# Edits to a minibinder against a YlxR domain-containing protein

The binder covered a mixed surface on its target, a YlxR domain-containing protein from Desulfitobacteriaceae: a lysine-rich N-terminal loop, strands bearing methionines and arginines, and the edge of a helix. All structures and binding outcomes described here were computed, not measured.

Target sequence: MKTKKIPMRMCLGCQEMKPKKELLRIVKVQDDVLEFDETSKKNGRGAYLCKDQACLEKAVKQRKFQKILGLDPSEEVLGKLGKQCDLP

Starting binder, 89 residues: GNHPPSEYVVYDPGEVEAIEMILQAGAGNTGDSAKYRRRYKRAAKRIEAIHKNDPKLMDRVVELINALIAKKASAKELFLAIVDLFEAN

Structure prediction before any mutation:
């Protein structure tokens, strides 16, 4: 029987393995839209990011969303992620 | 449900999701290594096939990753361990 699979995810920005619950999840819904997945329950291929503005900026600058999910986030999604990075 | 050995394969994006991110980060650590890029591409193509068709190997990969995470392995160390396991099998 498999145990819990891999409870950690790698941040797109700093590339460190972190507990999944500490990370923001961005999910590709349909082939052409990225969304911020506040509940971690959205279906689709996801990627993860620390709640840290520096990590968000690095991921954008290095086009990590494109490399992992196949498209860049809209400015609306970037705004939502940036807002989360300011929360405690 | 149960997974029959060959016909009922449930795609679990959590495992593939984690492994793909590890491979991408390890391979792209400097951004310029053609060696790591080729090994990454080969491994990335195999992950979905292994997940679908070789559950014993997938279990070994997951166990390896979890053991290395517990030892605080770097993205490069994780990547190399995974590709070494694939290349030995």
């Amino acid at each position: 029987m498999k145990t819990k699979k891999i409870p950690m995810r790698m941040c797109l920005g700093c590339q460190e393995m972190k507990p999944k619950k500490e990370l923001l999840r961005i999910v590709k819904v349909q082939d052409d839209v990225l969304e911020f997945d506040e509940t971690s329950k959205k279906n689709g291929r996801g990627a993860y990011l620390c709640k840290d503005q520096a990590c968000l900026e690095k991921a954008v600058k290095q086009r990590k969303f494109q490399k992992i999910l196949g498209l860049d986030p809209s400015e609306e999604v970037l705004g939502k992620l940036g807002k989360q990075c300011d929360l405690p | 449900g149960n997974h029959p050995p060959s016909e009922y394969v449930v795609y679990d994006p959590g495992e593939v999701e984690a492994i793909e991110m590890i491979l991408q980060a390890g391979a792209g650590n400097t951004g310029d290594s053609a060696k790591y890029r080729r090994r990454y591409k080969r491994a990335a193509k195999r992950i979905e096939a292994i997940h679908k068709n070789d559950p014993k190997l997938m279990d070994r990969v997951v166990e390896l990753i979890n053991a290395l995470i517990a030892k605080k392995a770097s993205a490069k160390e994780l990547f190399l361990a995974i590709v070494d396991l694939f290349e030995a099998n």

Binder helix 1 supplied most of the starting interface. Its E17 and E20 paired with target arginines, while M21, I22 and A25 gathered around target M10. Helices 3 and 4 added further contacts. Each trial edited the best design so far, called the baseline. Residues belong to the binder unless marked as the target's.

## Trial 1: G14K and I69W

Here G14K and I69W were examined, and predicted binding was greatly diminished. G14 in helix 1 had made a backbone hydrogen bond to target R9, and I69 in helix 3 had rested against target M8 and M17. The variant could not be placed reliably. Either larger side chain may have crowded the interface, and both edits were dropped.

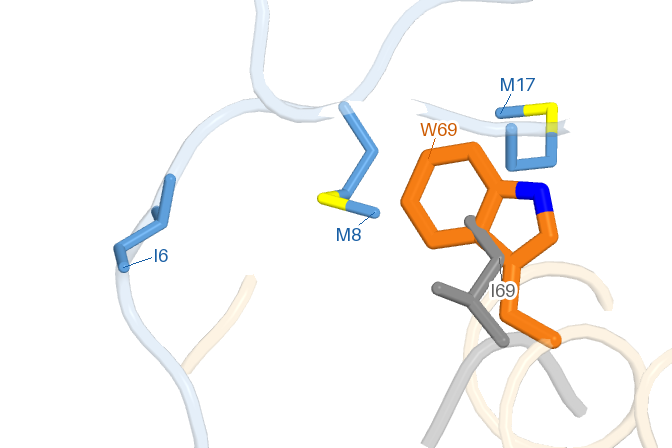
I69W beside target I6, M8 and M17, with the old side chain gray, the new one orange and target residues blue. The close-ups each come from a single predicted structure, whose polar contacts are dashed; the text counts only contacts that most of the models share.

## Trial 2: L78M

The model suggested that L78M left affinity higher than before. In helix 4, leucine and methionine alike only grazed target M17, so local contacts did not explain the gain. Elsewhere, D59 met target T3 and hydrogen-bonded to the backbone of target K4. L78M entered the baseline.

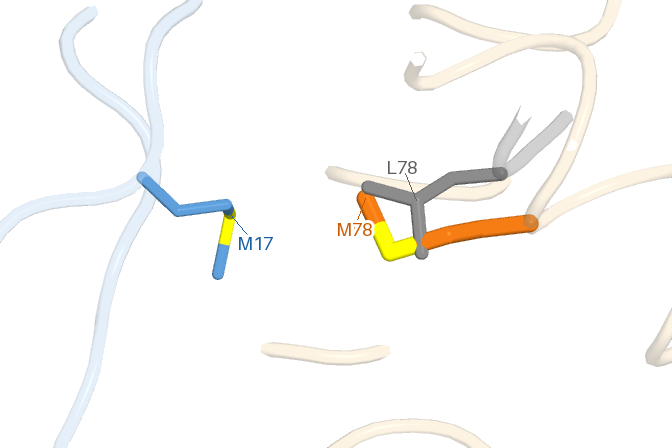
L78M beside target M17.

## Trial 3: D12S

According to the prediction, D12S made the binder worse at holding the target. Loop residue D12 had paired with target K5 at the start but had no stable contact in this baseline, and neither did serine. The binder shifted, losing the salt bridge from E17 to target R9. Removing negative charge near a basic surface may have weakened attraction. D12 was retained.

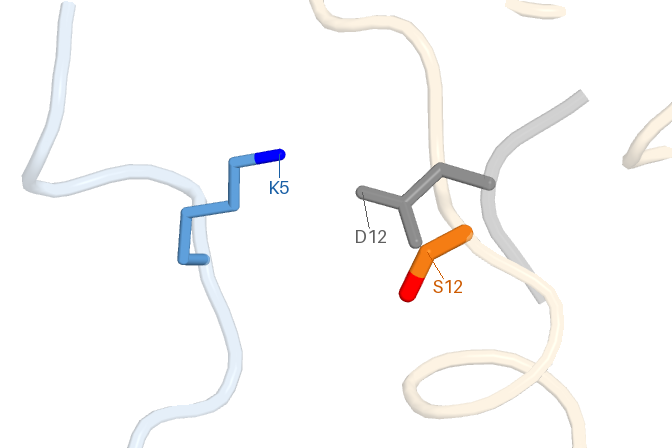
D12S with target K5.

## Trial 4: E20L

When E20L was examined, computed binding fell sharply. E20 in helix 1 only brushed target R45 in this baseline, yet with leucine no dependable binding position emerged. The acid may have mattered as a countercharge to that arginine even without close contact. E20 stayed.

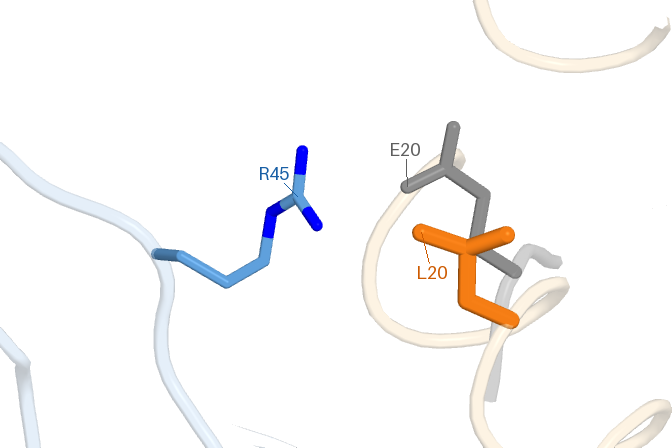
E20L with target R45.

## Trial 5: A25I

The model suggested that A25I raised affinity. Alanine in helix 1 had touched only target M10, whereas isoleucine also reached target Q15 and I68, probably filling spare room with nonpolar bulk. The binder shifted, and D12 gained salt bridges to target R9 and K20 while G14 and E15 lost contacts. A25I was carried forward.

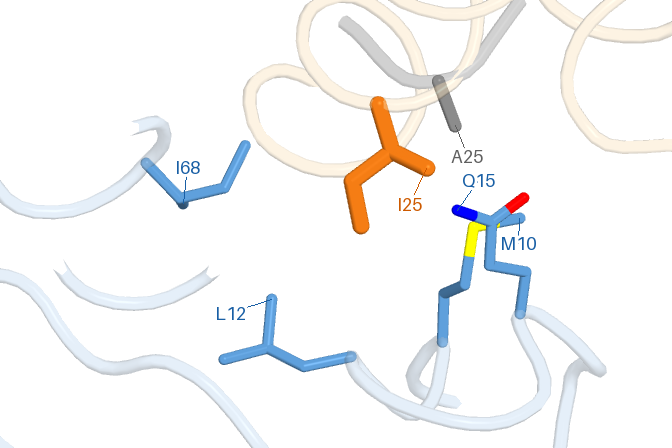
A25I among target M10, L12, Q15 and I68.

## Trial 6: Q24A

According to the prediction, Q24A made the binder better at holding the target. Glutamine had hydrogen-bonded to target R45 and the backbone of target K67 and I68, while alanine only skimmed that site. However, M21 now reached target R45, I25 reached target L12, and G14 regained its hydrogen bond. A small residue may have let helix 1 settle more snugly. Q24A joined the baseline.

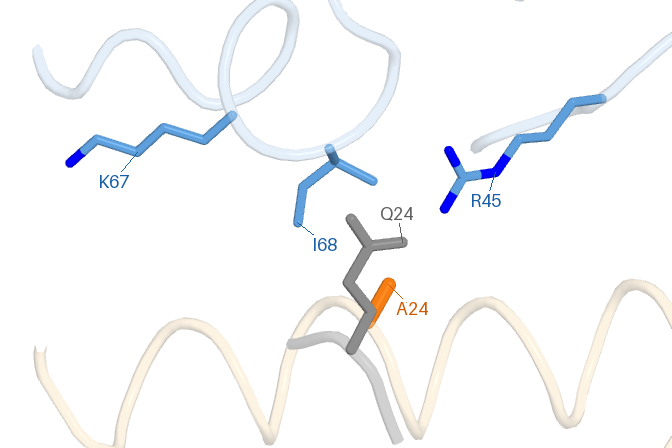
Q24A beside target R45, K67 and I68.

## Trial 7: A27V and G28L

Here A27V and G28L were examined, and predicted binding was enhanced. Neither helix 1 position had held a stable contact. V27 still had none, but L28 lay against target K67 and I68, and the binder shifted so that E15 again met target K5 and I6. Leucine plausibly extended the nonpolar interface, although neither edit was tested alone. Both were kept.

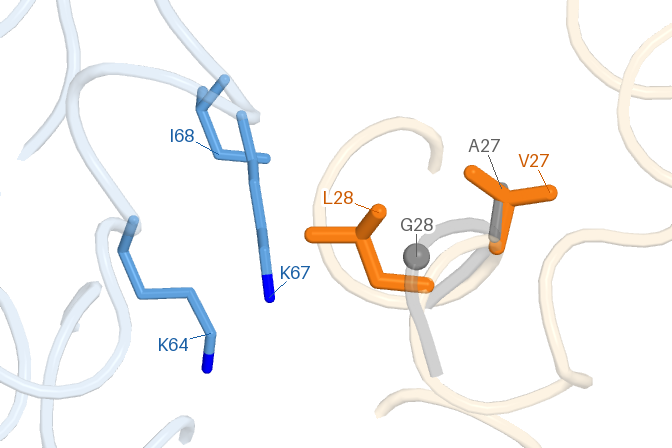
G28L and A27V with target K64, K67 and I68.

## Trial 8: E15I

The model suggested that E15I left affinity about where it was. Glutamate in helix 1 had touched target K5 and I6 and hydrogen-bonded to the latter's backbone, whereas isoleucine only grazed target R9. In the shifted complex, a salt bridge from D12 to target R9 may have compensated. The baseline stood.

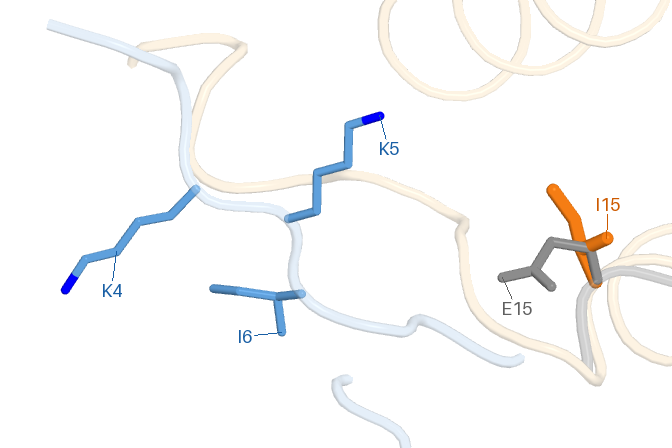
E15I with target K4, K5 and I6.

## Trial 9: V62L

According to the prediction, V62L made the binder little better or worse at holding the target. Both side chains lay against target K4 and I6 from helix 3. The longer leucine found no new partner, and A18, I19 and N66 lost contacts with the same target loop. V62 stayed.

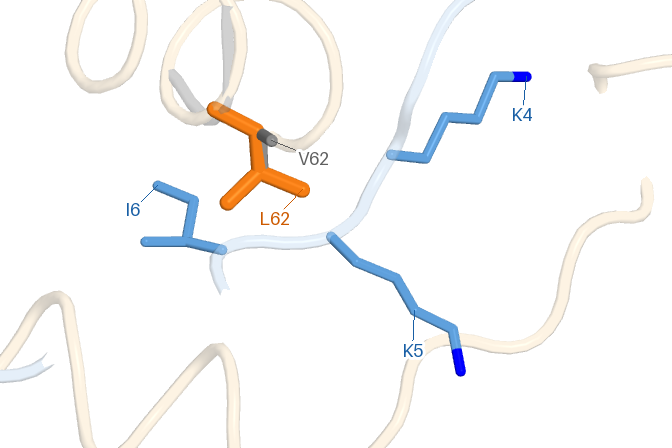
V62L beside target K4, K5 and I6.

## Trial 10: A18Q

Here A18Q was examined, and modelled binding was essentially unaffected. Alanine in helix 1 had touched target I6 and R9. Glutamine touched target R9 and M17 and hydrogen-bonded to the backbone of target M8, but the binder shifted and E15 lost its contacts, perhaps an even exchange. The edit was not kept.

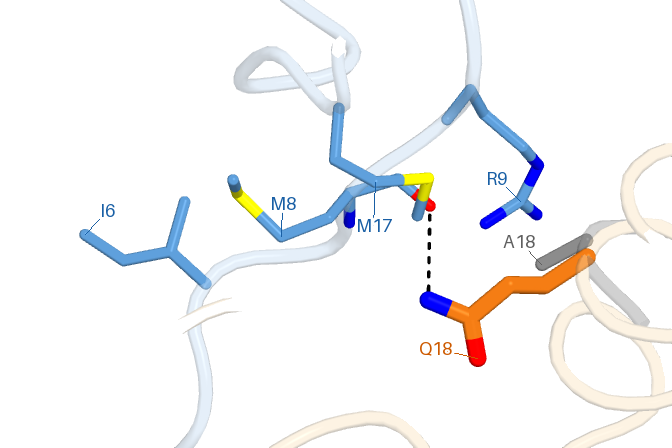
A18Q among target I6, M8, R9 and M17.

## Trial 11: E15V

The model suggested that E15V left affinity roughly unchanged. Valine kept contact with target I6 but lost glutamate's hydrogen bond and its contact with target K5. E17 and N66 also lost hydrogen bonds to the target backbone. Together with E15I, this implied that position 15 did not require an acid. The baseline remained.

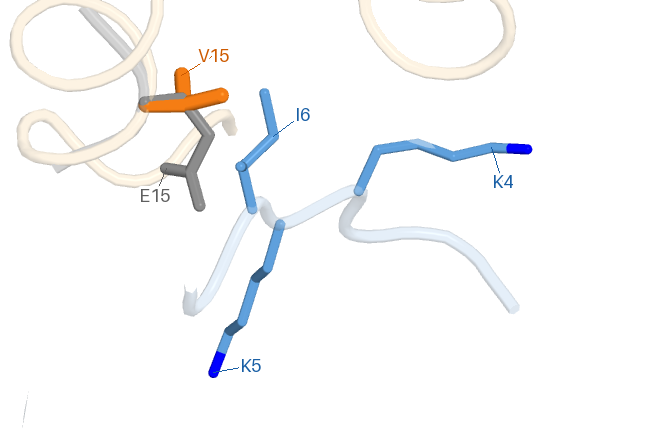
E15V with target K4, K5 and I6.

## Trial 12: I25Y

According to the prediction, I25Y made the binder far worse at holding the target. Like isoleucine, tyrosine touched target M10, L12, Q15 and I68. However, E20 lost its salt bridge to target R45, I22 left target M17, and L28 left target K67. The ring was probably too bulky for its neighbours to stay seated. I25 was retained.

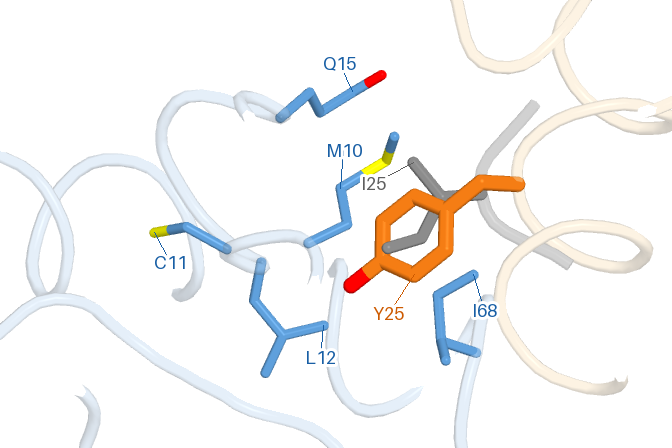
I25Y among target M10, L12, Q15 and I68.

## Trial 13: A24W

When A24W was examined, predicted binding was diminished. Tryptophan kept alanine's contact with target I68 and added a hydrogen bond to that residue's backbone, but I25 lost target L12 and L28 lost target K67. As with glutamine, bulk here seemed to cost more than hydrogen bonding returned. A24 stayed.

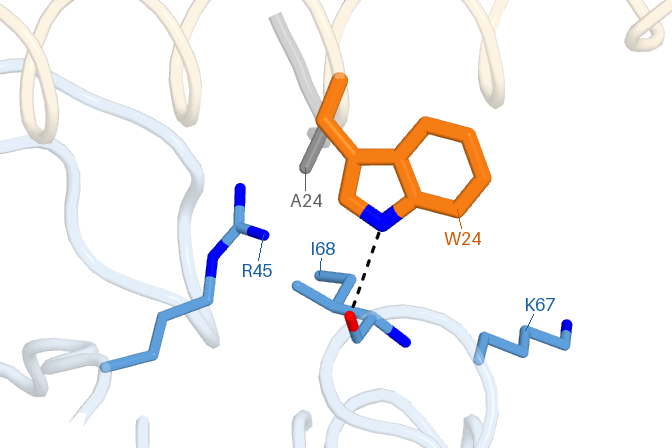
A24W beside target R45, K67 and I68.

## Trial 14: I25R and E63D

The model suggested that I25R with E63D left affinity far lower than before. Of isoleucine's partners, arginine kept only target M10, and the binder docked differently. In helix 3, E63 had brushed target K4, while aspartate had no stable contact. A charge in the largely nonpolar site was the likelier cause, though it was not isolated. Both edits were dropped.

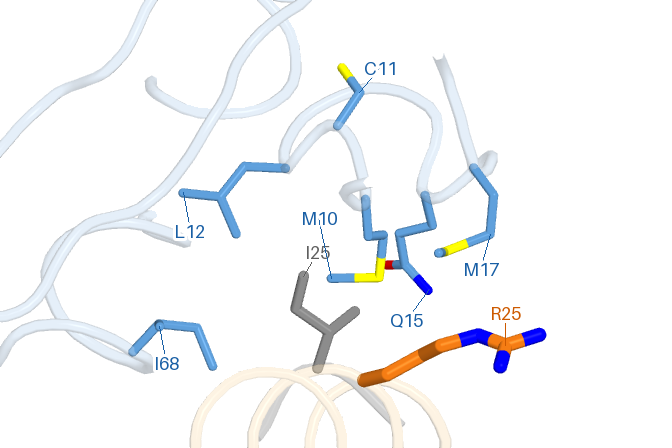
I25R among target M10, L12, Q15, M17 and I68.

## Trial 15: E17D and E20N

According to the prediction, E17D with E20N loosened the binder's hold. E17 had formed a salt bridge with target R25 and hydrogen bonds with target Y48 and the backbone of target G46, while E20 had paired with target R45. The binder shifted, and neither replacement held a contact. Aspartate probably lacked reach, and asparagine both reach and charge, but their effects were not separated. Both glutamates stayed.

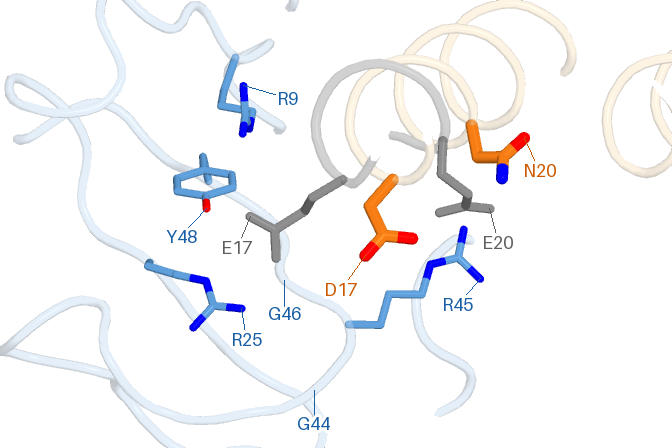
E17D and E20N with target R25, R45, G46 and Y48.

## Trial 16: A24Y and A75L

Here A24Y and A75L were examined, and computed binding was greatly diminished. Like the alanines, Y24 touched target I68, and L75 in helix 4 touched target M10. Despite new contacts from Y11 and E15, M21 lost target R45 and A47, and I25 lost target L12. Either enlargement could have disturbed helix 1 packing. Neither was kept.

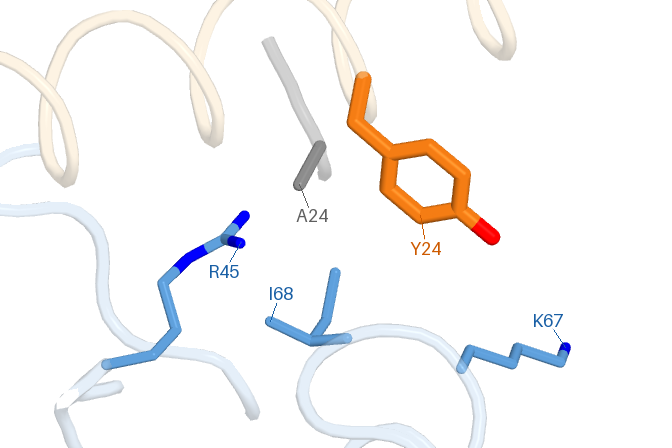
A24Y beside target R45, K67 and I68.

## Trial 17: E20Q and L28F

The model suggested that E20Q with L28F left affinity much lower. Neutral glutamine lost the salt bridge to target R45, and phenylalanine kept target K67 but lost target I68. The binder shifted, gaining contacts at D12 and losing them at E15. The lost charge echoed E20L, although the ring may also have contributed. The baseline stood.

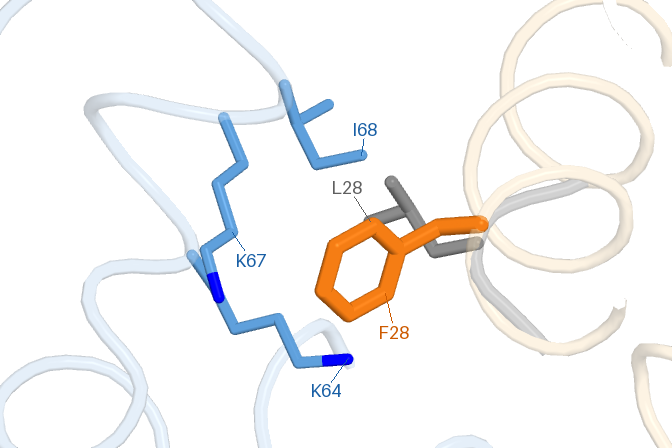
L28F beside target K64, K67 and I68.

## The best design and what the target wants

The best design came from trial 7 and carried Q24A, A25I, A27V, G28L and L78M. It was predicted to bind far better than the start, with a confidently modelled interface.

Final sequence: GNHPPSEYVVYDPGEVEAIEMILAIGVLNTGDSAKYRRRYKRAAKRIEAIHKNDPKLMDRVVELINALIAKKASAKEMFLAIVDLFEAN

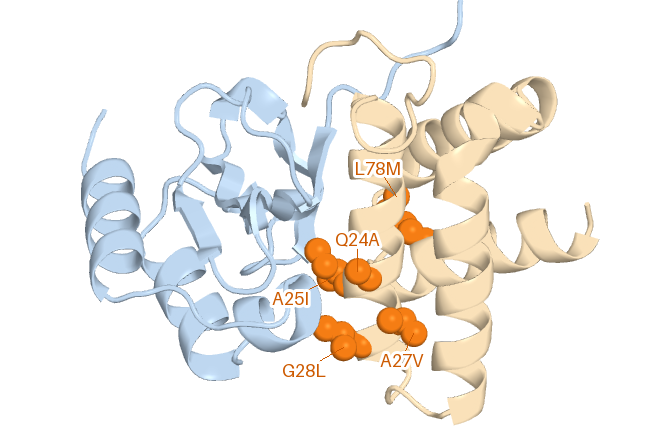
The whole final complex, with the target pale blue, the binder pale orange and side chains that differ from the start as orange spheres.

The predictions favored an interface carried by helix 1, with glutamates at positions 17 and 20 facing target R25 and R45. Beside these, they favored nonpolar packing around target I68: M21, a small alanine at 24, isoleucine at 25, and leucine at 28, which came together with V27. V62, I65 and I69 in helix 3 and A75 and M78 in helix 4 covered target I6, M8, M10 and M17, with methionine preferred to leucine at 78. Aspartate was preferred to serine at 12, while positions 15, 18 and 62 tolerated the edits tried without benefit.

The predictions disfavored removing the charge at 20, adding bulk at 24 and placing tyrosine at 25. Lysine at 14, aspartate at 17, arginine at 25, phenylalanine at 28, tryptophan at 69 and leucine at 75 also warranted caution, although each was tried only alongside another edit.